# Mutating an antibody Fv against a LuxR family regulator

The target is a LuxR family transcriptional regulator from Lactobacillaceae, possibly one domain of it: MDADTSRKQVTKEELMNPKRKQELLDQYAKIEIDYGVIQLKNKANGKIYIAAVPNLKNRWSFYQQNLNNGSFPNPDLLADWRKYGAENFEFSELYRKDATDVLNMRYTLKELKKEWLTKLQPFGDHGYNQPMKEL

The starting Fv, with heavy (HC) and light (LC) chains each numbered sequentially: VH: QLQLQESGPGLVKPSETLTLTCTVSGGSVSDILYDWVWIRQPPGKGLEWIGHIDYLGRTDYNPSLKSRVTVSVDTSKNQFSLKLNSVAATDTALYYCARHAYTRGGLGLDIWGQGTLVTVSS VL: QSALTQPASVSGSPGQSITISCTGTSSDIGRYDYVSWYQQHPGKAPELMIYKVSTRPSGVSDRFSGSKSGNTASLTISGLQAEDEADYYCSSGPVVRDLVFGGGTKLTVL

The predicted pose of the binder on its target:
């Protein structure tokens, strides 16, 4: 589960200017973040990959970049990405919800992933996910 | 086996609220693998999705009806229900409840109730 | 919420094969393999005949088959029989929230 760690540098001048500080706070208050579930489908063999993510923004670009660069931590998906090419993969959003009132995003995403893995069973010949461990 | 049965009034006056209930037998409304769905069919016309509810009580509605529709679940009675506010003659239809099953990447309305005709008339 | 496009009616004679089309867009039929077909006899509830484009539920005759090419899904009924006379609906969507139906096709068996 990757966290978006992009940080905007606020200059010393901006912190010393109260009008600028308020404008930056207003801008952050207007940022809408949606979390959800994505599906990546290999159209050549029908296999799917399911992930619960804390921010849906730019997620297709995120997967393309990481799979193209070979830095994705799913060897079966990475192998098929290389074998079939990016054009044979299709990105979809299966669930989307406003993150504003989420108290514990890590827990929320864990439960959401469990739900969608149960629903879609993207394992073995059907997908790239591993079954979740049970106690 | 699992069965769905709609119940509710056959006649509703304009501007009133239509309430229908679907009773699930031989299965559970709390099953994570299923969504519970309301669909209607105006006389001589096709199928129109109204809304649904899942095992956690989360709902989604057809945007054309969203302002007037509520779907709810009663786990103690193993039922789910439809409320449609401010009905008009155009809401006259056969109303079905159905189960939407999740399978390995495939989705379908695999169990349907027999339907109940609701007529909106003065 | 654009409906999927189906022909209003098709007809065939007993023993023939017929095909009912369901045309959508690159955002639904062309994007997902979540296509289902329903048969509805007069006065009865619809019945699921095909899901996942081509999978038959248990108990559905192998005379019914489904396929998809591009933005068009197809239901094929081989060995046409009198009891196949019914209305047929396609649907598409990965989840119920995105579920759309076709307008329906009346199959007449001559």
């Amino acid at each position: 589960m990757d966290a978006d760690t992009s940080r905007k540098q606020v200059t010393k001048e901006e912190l010393m200017n109260p009008k600028r500080k308020q404008e930056l706070l207003d801008q952050y208050a207007k940022i809408e973040i949606d979390y959800g579930v994505i599906q990546l489908k290999n159209k050549a063999n029908g296999k799917i990959y399911i992930a619960a993510v804390p921010n849906l923004k730019n997620r297709w670009s995120f997967y393309q970049q990481n799979l193209n660069n070979g830095s994705f931590p799913n060897p079966d998906l990475l192998a098929d990405w290389r074998k079939y090419g990016a054009e044979n993969f299709e990105f979809s959003e299966l669930y989307r919800k406003d993150a504003t009132d989420v108290l514990n995003m890590r827990y929320t995403l864990k439960e959401l992933k469990k739900e969608w893995l149960t629903k879609l069973q993207p394992f073995g010949d059907h997908g790239y996910n591993q079954p979740m461990k049970e106690l | 086996q699992l069965q769905l049965q709609e119940s509710g009034p056959g006649l509703v006056k304009p501007s009133e609220t239509l309430t229908l209930t679907c009773t699930v037998s031989g299965g559970s409304v709390s099953d994570i693998l299923y969504d519970w769905v309301w669909i209607r069919q105006p006389p001589g016309k096709g199928l129109e999705w109204i809304g649904h509810i899942d095992y956690l009580g989360r709902t989604d509605y057809n945007p054309s009806l969203k302002s007037r529709v509520t779907v709810s679940v009663d786990t103690s009675k193993n039922q789910f229900s439809l409320k449609l506010n401010s009905v008009a003659a155009t809401d006259t239809a056969l109303y079905y409840c159905a189960r939407h099953a999740y399978t390995r990447g495939g989705l379908g309305l695999d169990i349907w109730g027999q339907g109940t005709l609701v007529t909106v008339s003065s | 919420q654009s409906a999927l496009t189906q022909p209003a009616s098709v007809s065939g004679s007993p023993g023939q094969s017929i095909t009912i089309s369901c045309t959508g867009t690159s955002s639904d039929i062309g994007r997902y393999d979540y296509v289902s077909w329903y048969q509805q006899h007069p006065g009865k509830a619809p019945e699921l005949m095909i899901y996942k484009v081509s999978t038959r539920p248990s108990g559905v005759s192998d005379r019914f088959s489904g396929s998809k090419s591009g933005n068009t899904a197809s239901l094929t009924i081989s060995g046409l029989q009198a009891e196949d006379e019914a209305d047929y609906y396609c649907s598409s969507g990965p989840v119920v929230r995105d579920l759309v139906f076709g307008g329906g096709t009346k199959l007449t068996v001559l």

All structures and binding effects here are computed predictions, and experiments might disagree with them.

## HC I32P + LC R31N + LC R97P

Is predicted binding lower or higher after HC I32P + LC R31N + LC R97P? Much lower. Originally, HC I32 rests against target E115 and T118, while LC R31 grazes target E90 and F91 and LC R97 grazes target R96. The mutant cannot be placed reliably on the target. Prolines may distort the loops, but no single mutation can be blamed.

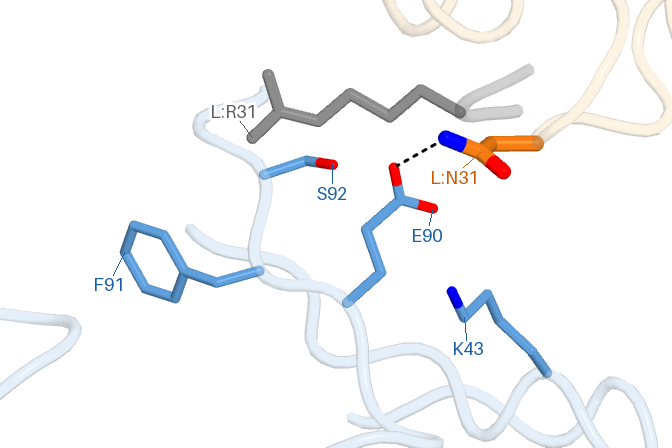
LC R31N with target K43, E90, F91 and S92, showing the old side chain in gray, the new in orange and the target in blue. In every panel, a dashed line is a polar contact in that particular model; the text counts only contacts that most of the models share.

## HC I32V + HC L33F + LC P94L

Is HC I32V + HC L33F + LC P94L harmful or helpful? Helpful, the prediction says, and this mutant becomes the baseline. In CDR-H1, V32 trades packing on target E115 and T118 for packing and a backbone hydrogen bond with K119. Glancing contacts become firmer: HC F33 lies against target T118 and K119, and LC L94 against target L94. HC Y102 also reaches target L120. Better nonpolar packing plausibly helps, though the contributions cannot be separated.

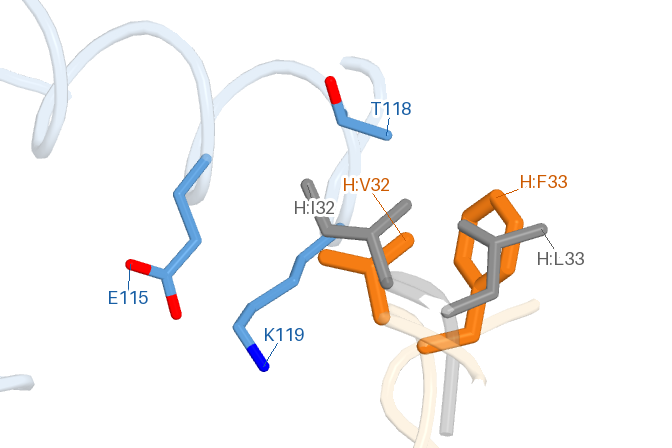
HC I32V + HC L33F with target E115, T118 and K119.

## LC D33Y

What would you expect LC D33Y to do to binding strength? Weaken it greatly, as modelled. This CDR-L1 aspartate hydrogen-bonds through its backbone to target E90, and with tyrosine no dependable complex emerges. The loop may need aspartate to hold its shape.

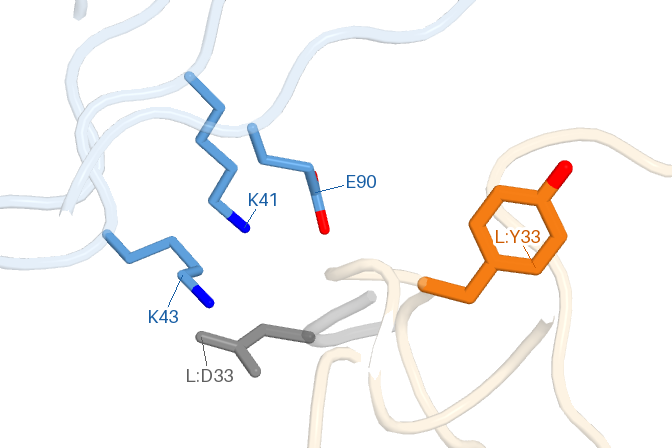
An overlay of LC D33Y with target K41, K43 and E90.

## HC G105D

Is the HC G105D mutant a poorer binder than the baseline? No, it is predicted to be better, and it is carried forward. Neither residue at this CDR-H3 position touches the target consistently. However, HC R104 gains packing and a hydrogen bond with target H126, and HC R58 meets target Y95, while HC Y102 leaves target L120. The benefit seems indirect, perhaps because replacing glycine steadies the loop.

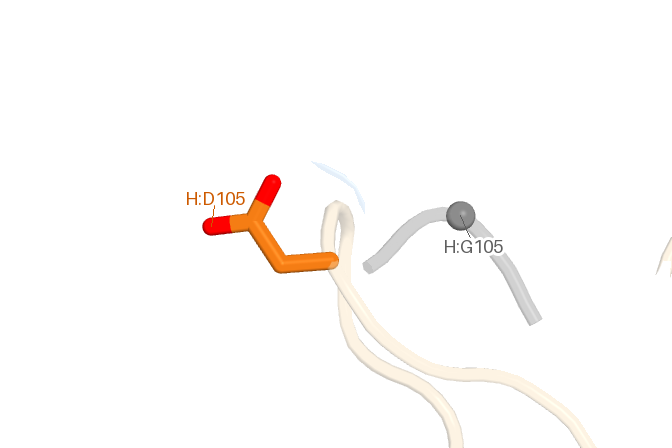
An overlay of HC G105D, with no target residue near enough to draw.

## HC Y55V + LC Y32V + LC Y34R

Would HC Y55V + LC Y32V + LC Y34R count as affinity maturation? No, predicted affinity erodes severely. In the baseline, HC Y55 leans on target E115 and both LC tyrosines on target E90. LC Y32 also hydrogen-bonds to the target's F91 backbone, and LC Y34 to target Q39 and E90. The mutant has no convincing binding mode, possibly because these rings and hydroxyls disappear together.

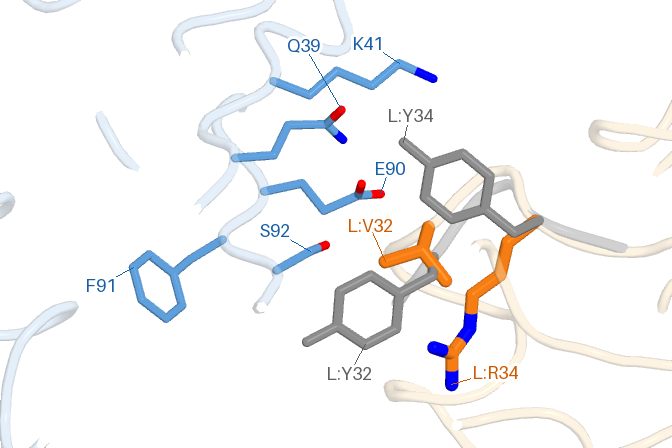
An overlay of LC Y32V + LC Y34R with target Q39, K41, E90, F91 and S92.

## LC R31N

Is computed binding lower or higher after LC R31N alone? Higher, so it joins the baseline. Arginine's backbone hydrogen bond to target K43 gives way to faint contact with K43 and E90. HC Y102 leaves target W116 to settle against target L94 and Q39, hydrogen-bonding to the latter. LC D33 no longer sits close to the like-charged target E90, although HC V32 loses its bond to target K119.

The gain may come from this rearrangement. It also casts suspicion on the prolines that earlier accompanied this mutation, albeit in a different background.

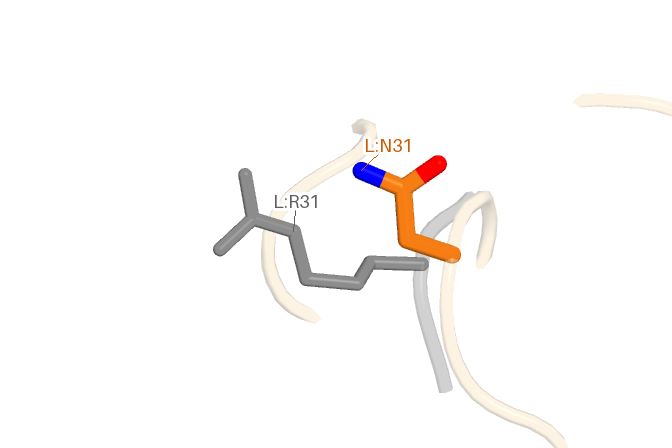
LC R31N, with no target residue near enough to draw.

## HC R104L

Is HC R104L harmful or helpful? Very harmful, by prediction. The arginine lies along target L120, Q121 and H126 and forms a backbone-to-backbone hydrogen bond with K119. Leucine keeps only Q121 and H126, and HC Y102 shifts from target Q39 and L94 to W116 and K119. Arginine's reach probably helps anchor CDR-H3.

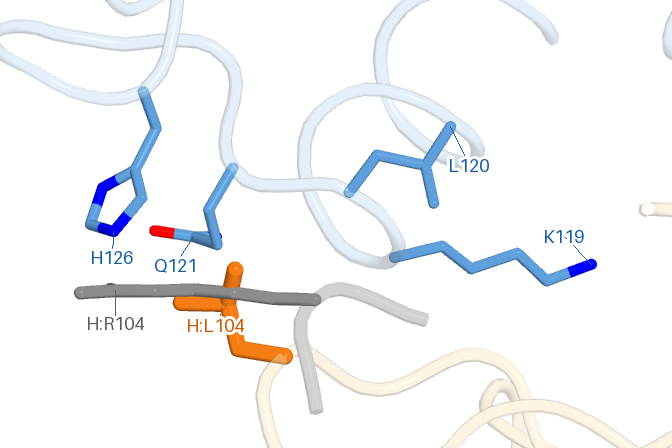
HC R104L with target K119, L120, Q121 and H126.

## LC V95W

What should LC V95W do to binding, if anything? It is expected to weaken it sharply. This CDR-L3 valine sits against target L94, on a strand, whereas the mutant finds no trustworthy placement. Tryptophan is probably too bulky for the space.

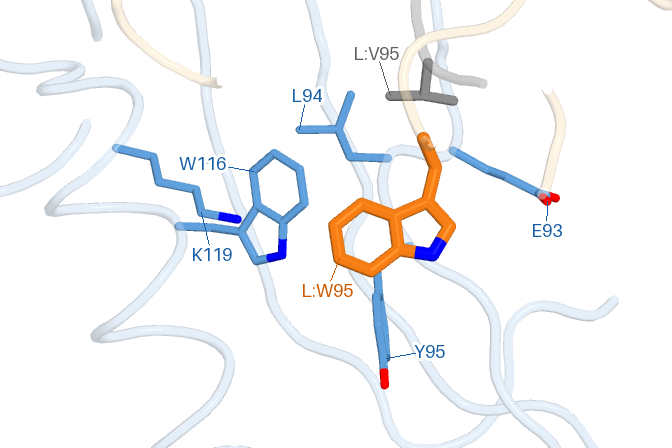
LC V95W with target E93, L94, Y95, W116 and K119.

## HC Y55N + HC Y102W + LC Y34F

Is HC Y55N + HC Y102W + LC Y34F a poorer binder than the baseline? Yes, far poorer in the prediction, with its position on the target unresolved. The mutations remove the ring lying on target E115 and the hydroxyls of HC Y102 and LC Y34, residues that hydrogen-bond to target Q39 and E90 respectively. Any of these losses could matter.

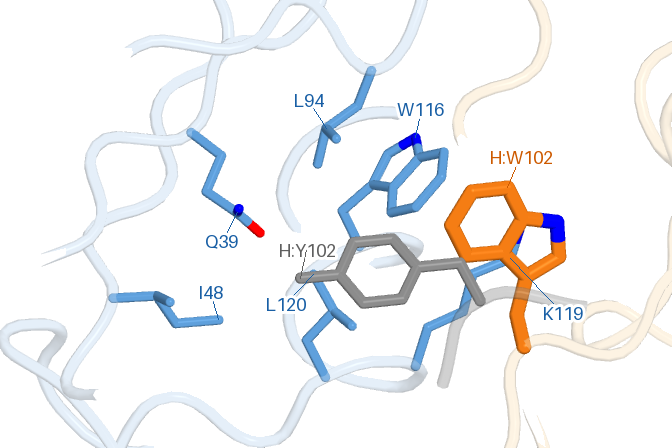
An overlay of HC Y102W with target Q39, I48, L94, W116, K119 and L120.

## HC Y55G

Would HC Y55G mature affinity? No, modelled affinity falls steeply. This CDR-H2 tyrosine covers target E115, on a helix, and without it no credible complex forms. Glycine offers no side chain for packing and may also loosen the loop.

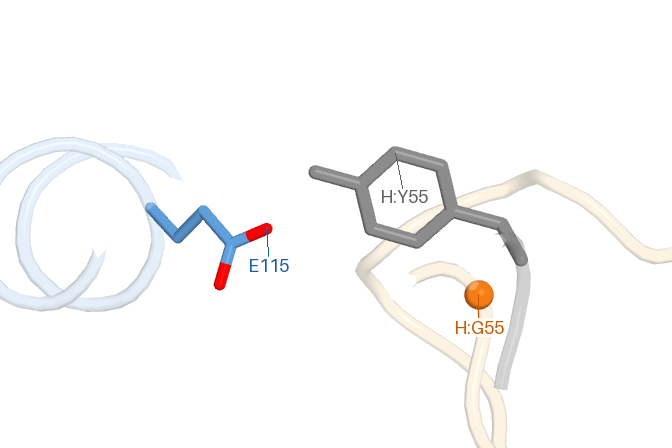
An overlay of HC Y55G with target E115.

## HC R58P + HC Y102F + LC Y34V

Is predicted binding lower or higher after HC R58P + HC Y102F + LC Y34V? Far lower, and the binder's placement becomes uncertain. Proline cannot replace the salt bridge from HC R58 to target E115. Phenylalanine lacks a hydroxyl for target Q39, and valine offers target E90 neither ring nor hydroxyl. Which loss dominates is unknown.

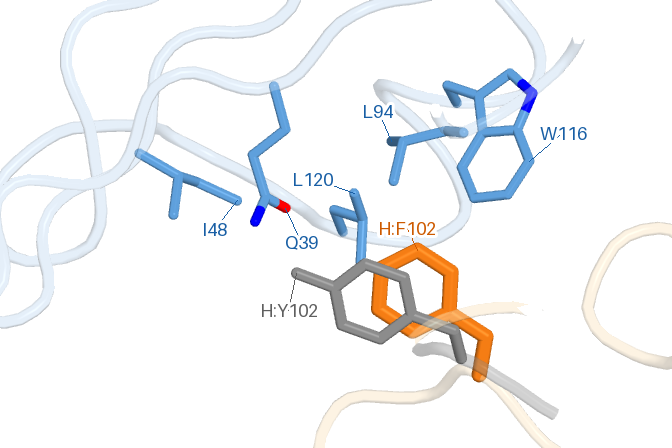
An overlay of HC Y102F with target Q39, I48, L94, W116 and L120.

## LC D33G

Is LC D33G harmful or helpful? Severely harmful, as computed, leaving no well-defined complex. The aspartate now only brushes target E90, so its contacts do not explain this. Since tyrosine also fares badly here, a role in shaping CDR-L1 is plausible.

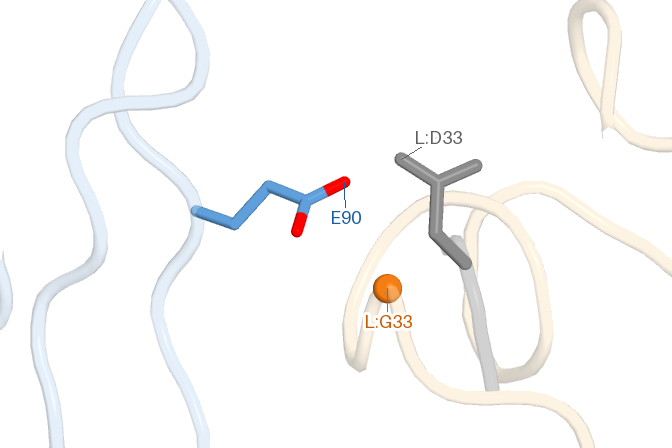
LC D33G with target E90.

## LC L94F

What would you expect LC L94F to do to binding? The prediction is a large weakening. Phenylalanine keeps contact with target L94 and adds L120, but HC Y102 moves from target Q39 and L94 to W116, and LC D33 returns near target E90, regaining a backbone bond but facing a like charge. The larger ring may crowd the tyrosine out.

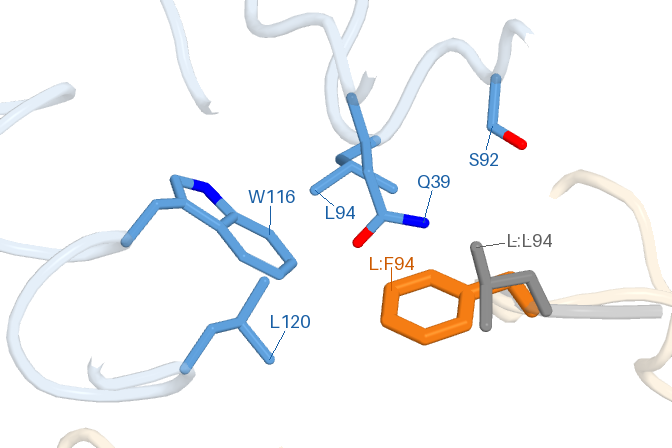
LC L94F with target Q39, S92, L94, W116 and L120.

## HC R104D

Is HC R104D a poorer binder than the baseline? Yes, it is predicted to be much poorer, with no reliable bound arrangement. Like leucine, aspartate probably cannot span target L120, Q121 and H126 as arginine does. It also puts a negative charge beside HC D105.

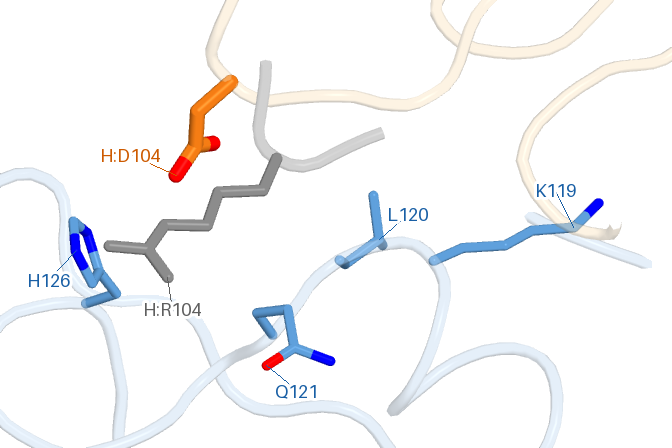
HC R104D with target K119, L120, Q121 and H126.

## LC L94E

Would LC L94E be affinity-maturing? No, computed affinity erodes badly. Glutamate still touches target L94 and adds hydrogen bonds to Q39 and S92, but lies near the acidic E90. HC Y102 loses its packing against target Q39, as does HC R104 against target L120. Repulsion and disturbed packing probably outweigh the new bonds.

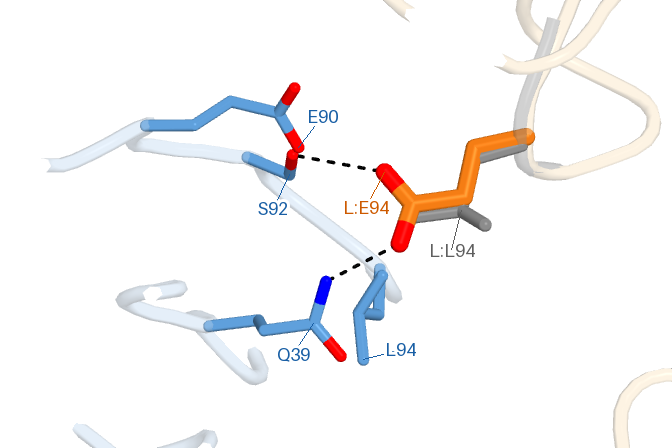
LC L94E with target Q39, E90, S92 and L94.

## LC N31H

Is modelled binding lower or higher after LC N31H? Lower. Histidine restores the backbone hydrogen bond to target K43 that arginine makes, while HC Y102 exchanges target Q39 and L94 for W116 and K119. Both larger residues thus seem to favor a less productive seating of the Fv than asparagine does.

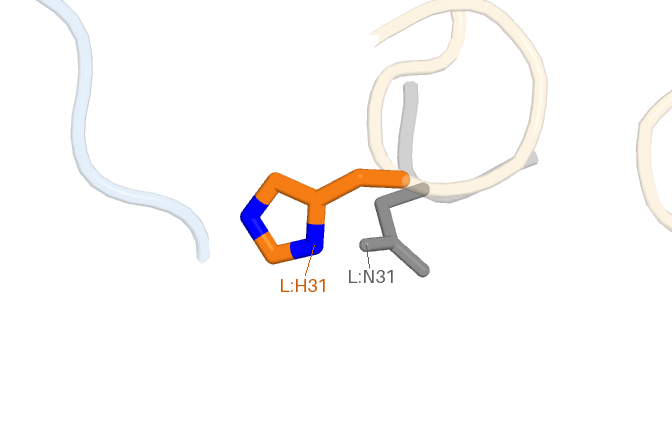
LC N31H, with no target residue near enough to draw.

## HC Y102L

Is HC Y102L harmful or helpful? Very harmful, according to the prediction. Tyrosine hydrogen-bonds to target Q39 and nestles against Q39, L94 and L120, whereas leucine reaches only W116 and L120. HC R104 also loses target L120 and Q121. Bridging the target's strands and helix seems to take a long aromatic side chain with a polar tip.

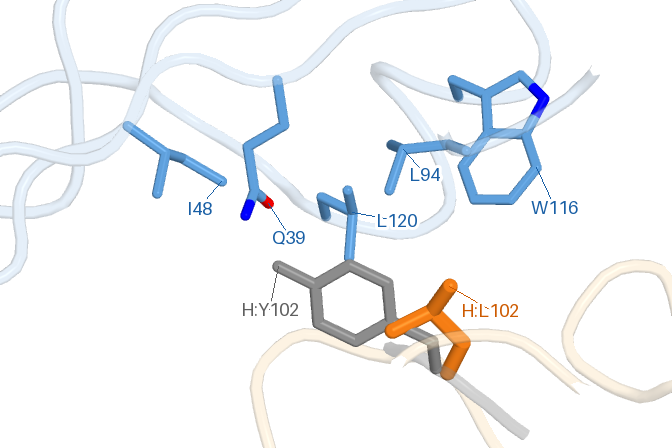
HC Y102L with target Q39, I48, L94, W116 and L120.

## HC I32V + HC L33F + HC G105D + LC R31N + LC P94L

The best design carries these mutations, has a confidently modelled interface and is predicted to bind far better than the start: VH: QLQLQESGPGLVKPSETLTLTCTVSGGSVSDVFYDWVWIRQPPGKGLEWIGHIDYLGRTDYNPSLKSRVTVSVDTSKNQFSLKLNSVAATDTALYYCARHAYTRDGLGLDIWGQGTLVTVSS VL: QSALTQPASVSGSPGQSITISCTGTSSDIGNYDYVSWYQQHPGKAPELMIYKVSTRPSGVSDRFSGSKSGNTASLTISGLQAEDEADYYCSSGLVVRDLVFGGGTKLTVL

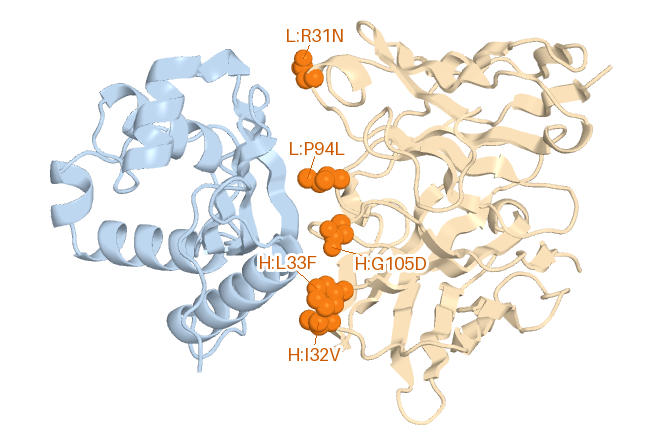
The whole final complex, with the target pale blue, the binder pale orange and the mutated side chains as orange spheres.

Along the target's helix, the predictions favor aromatic packing, with HC F33 on target T118 and K119 and HC Y55 on target E115, where HC R58 adds a salt bridge. In CDR-H3, they favor tyrosine at HC 102, linking target Q39, L94 and L120, and arginine at HC 104, extending to target Q121 and H126. On the strands, they favor the aliphatic LC L94 and V95 around target L94, and LC Y32 and Y34 at target E90. Those two tyrosines, HC F33 and HC R58 are changed only in combinations, so their individual worth is less certain.

Positions with little contact matter too: the predictions prefer asparagine at LC 31 and aspartate at LC 33 and HC 105. They disfavor extra bulk at LC 94 or 95, an acid at LC 94, shortening the contacting tyrosines or HC R104, and possibly new loop prolines. An added contact tends not to pay when it disturbs HC Y102.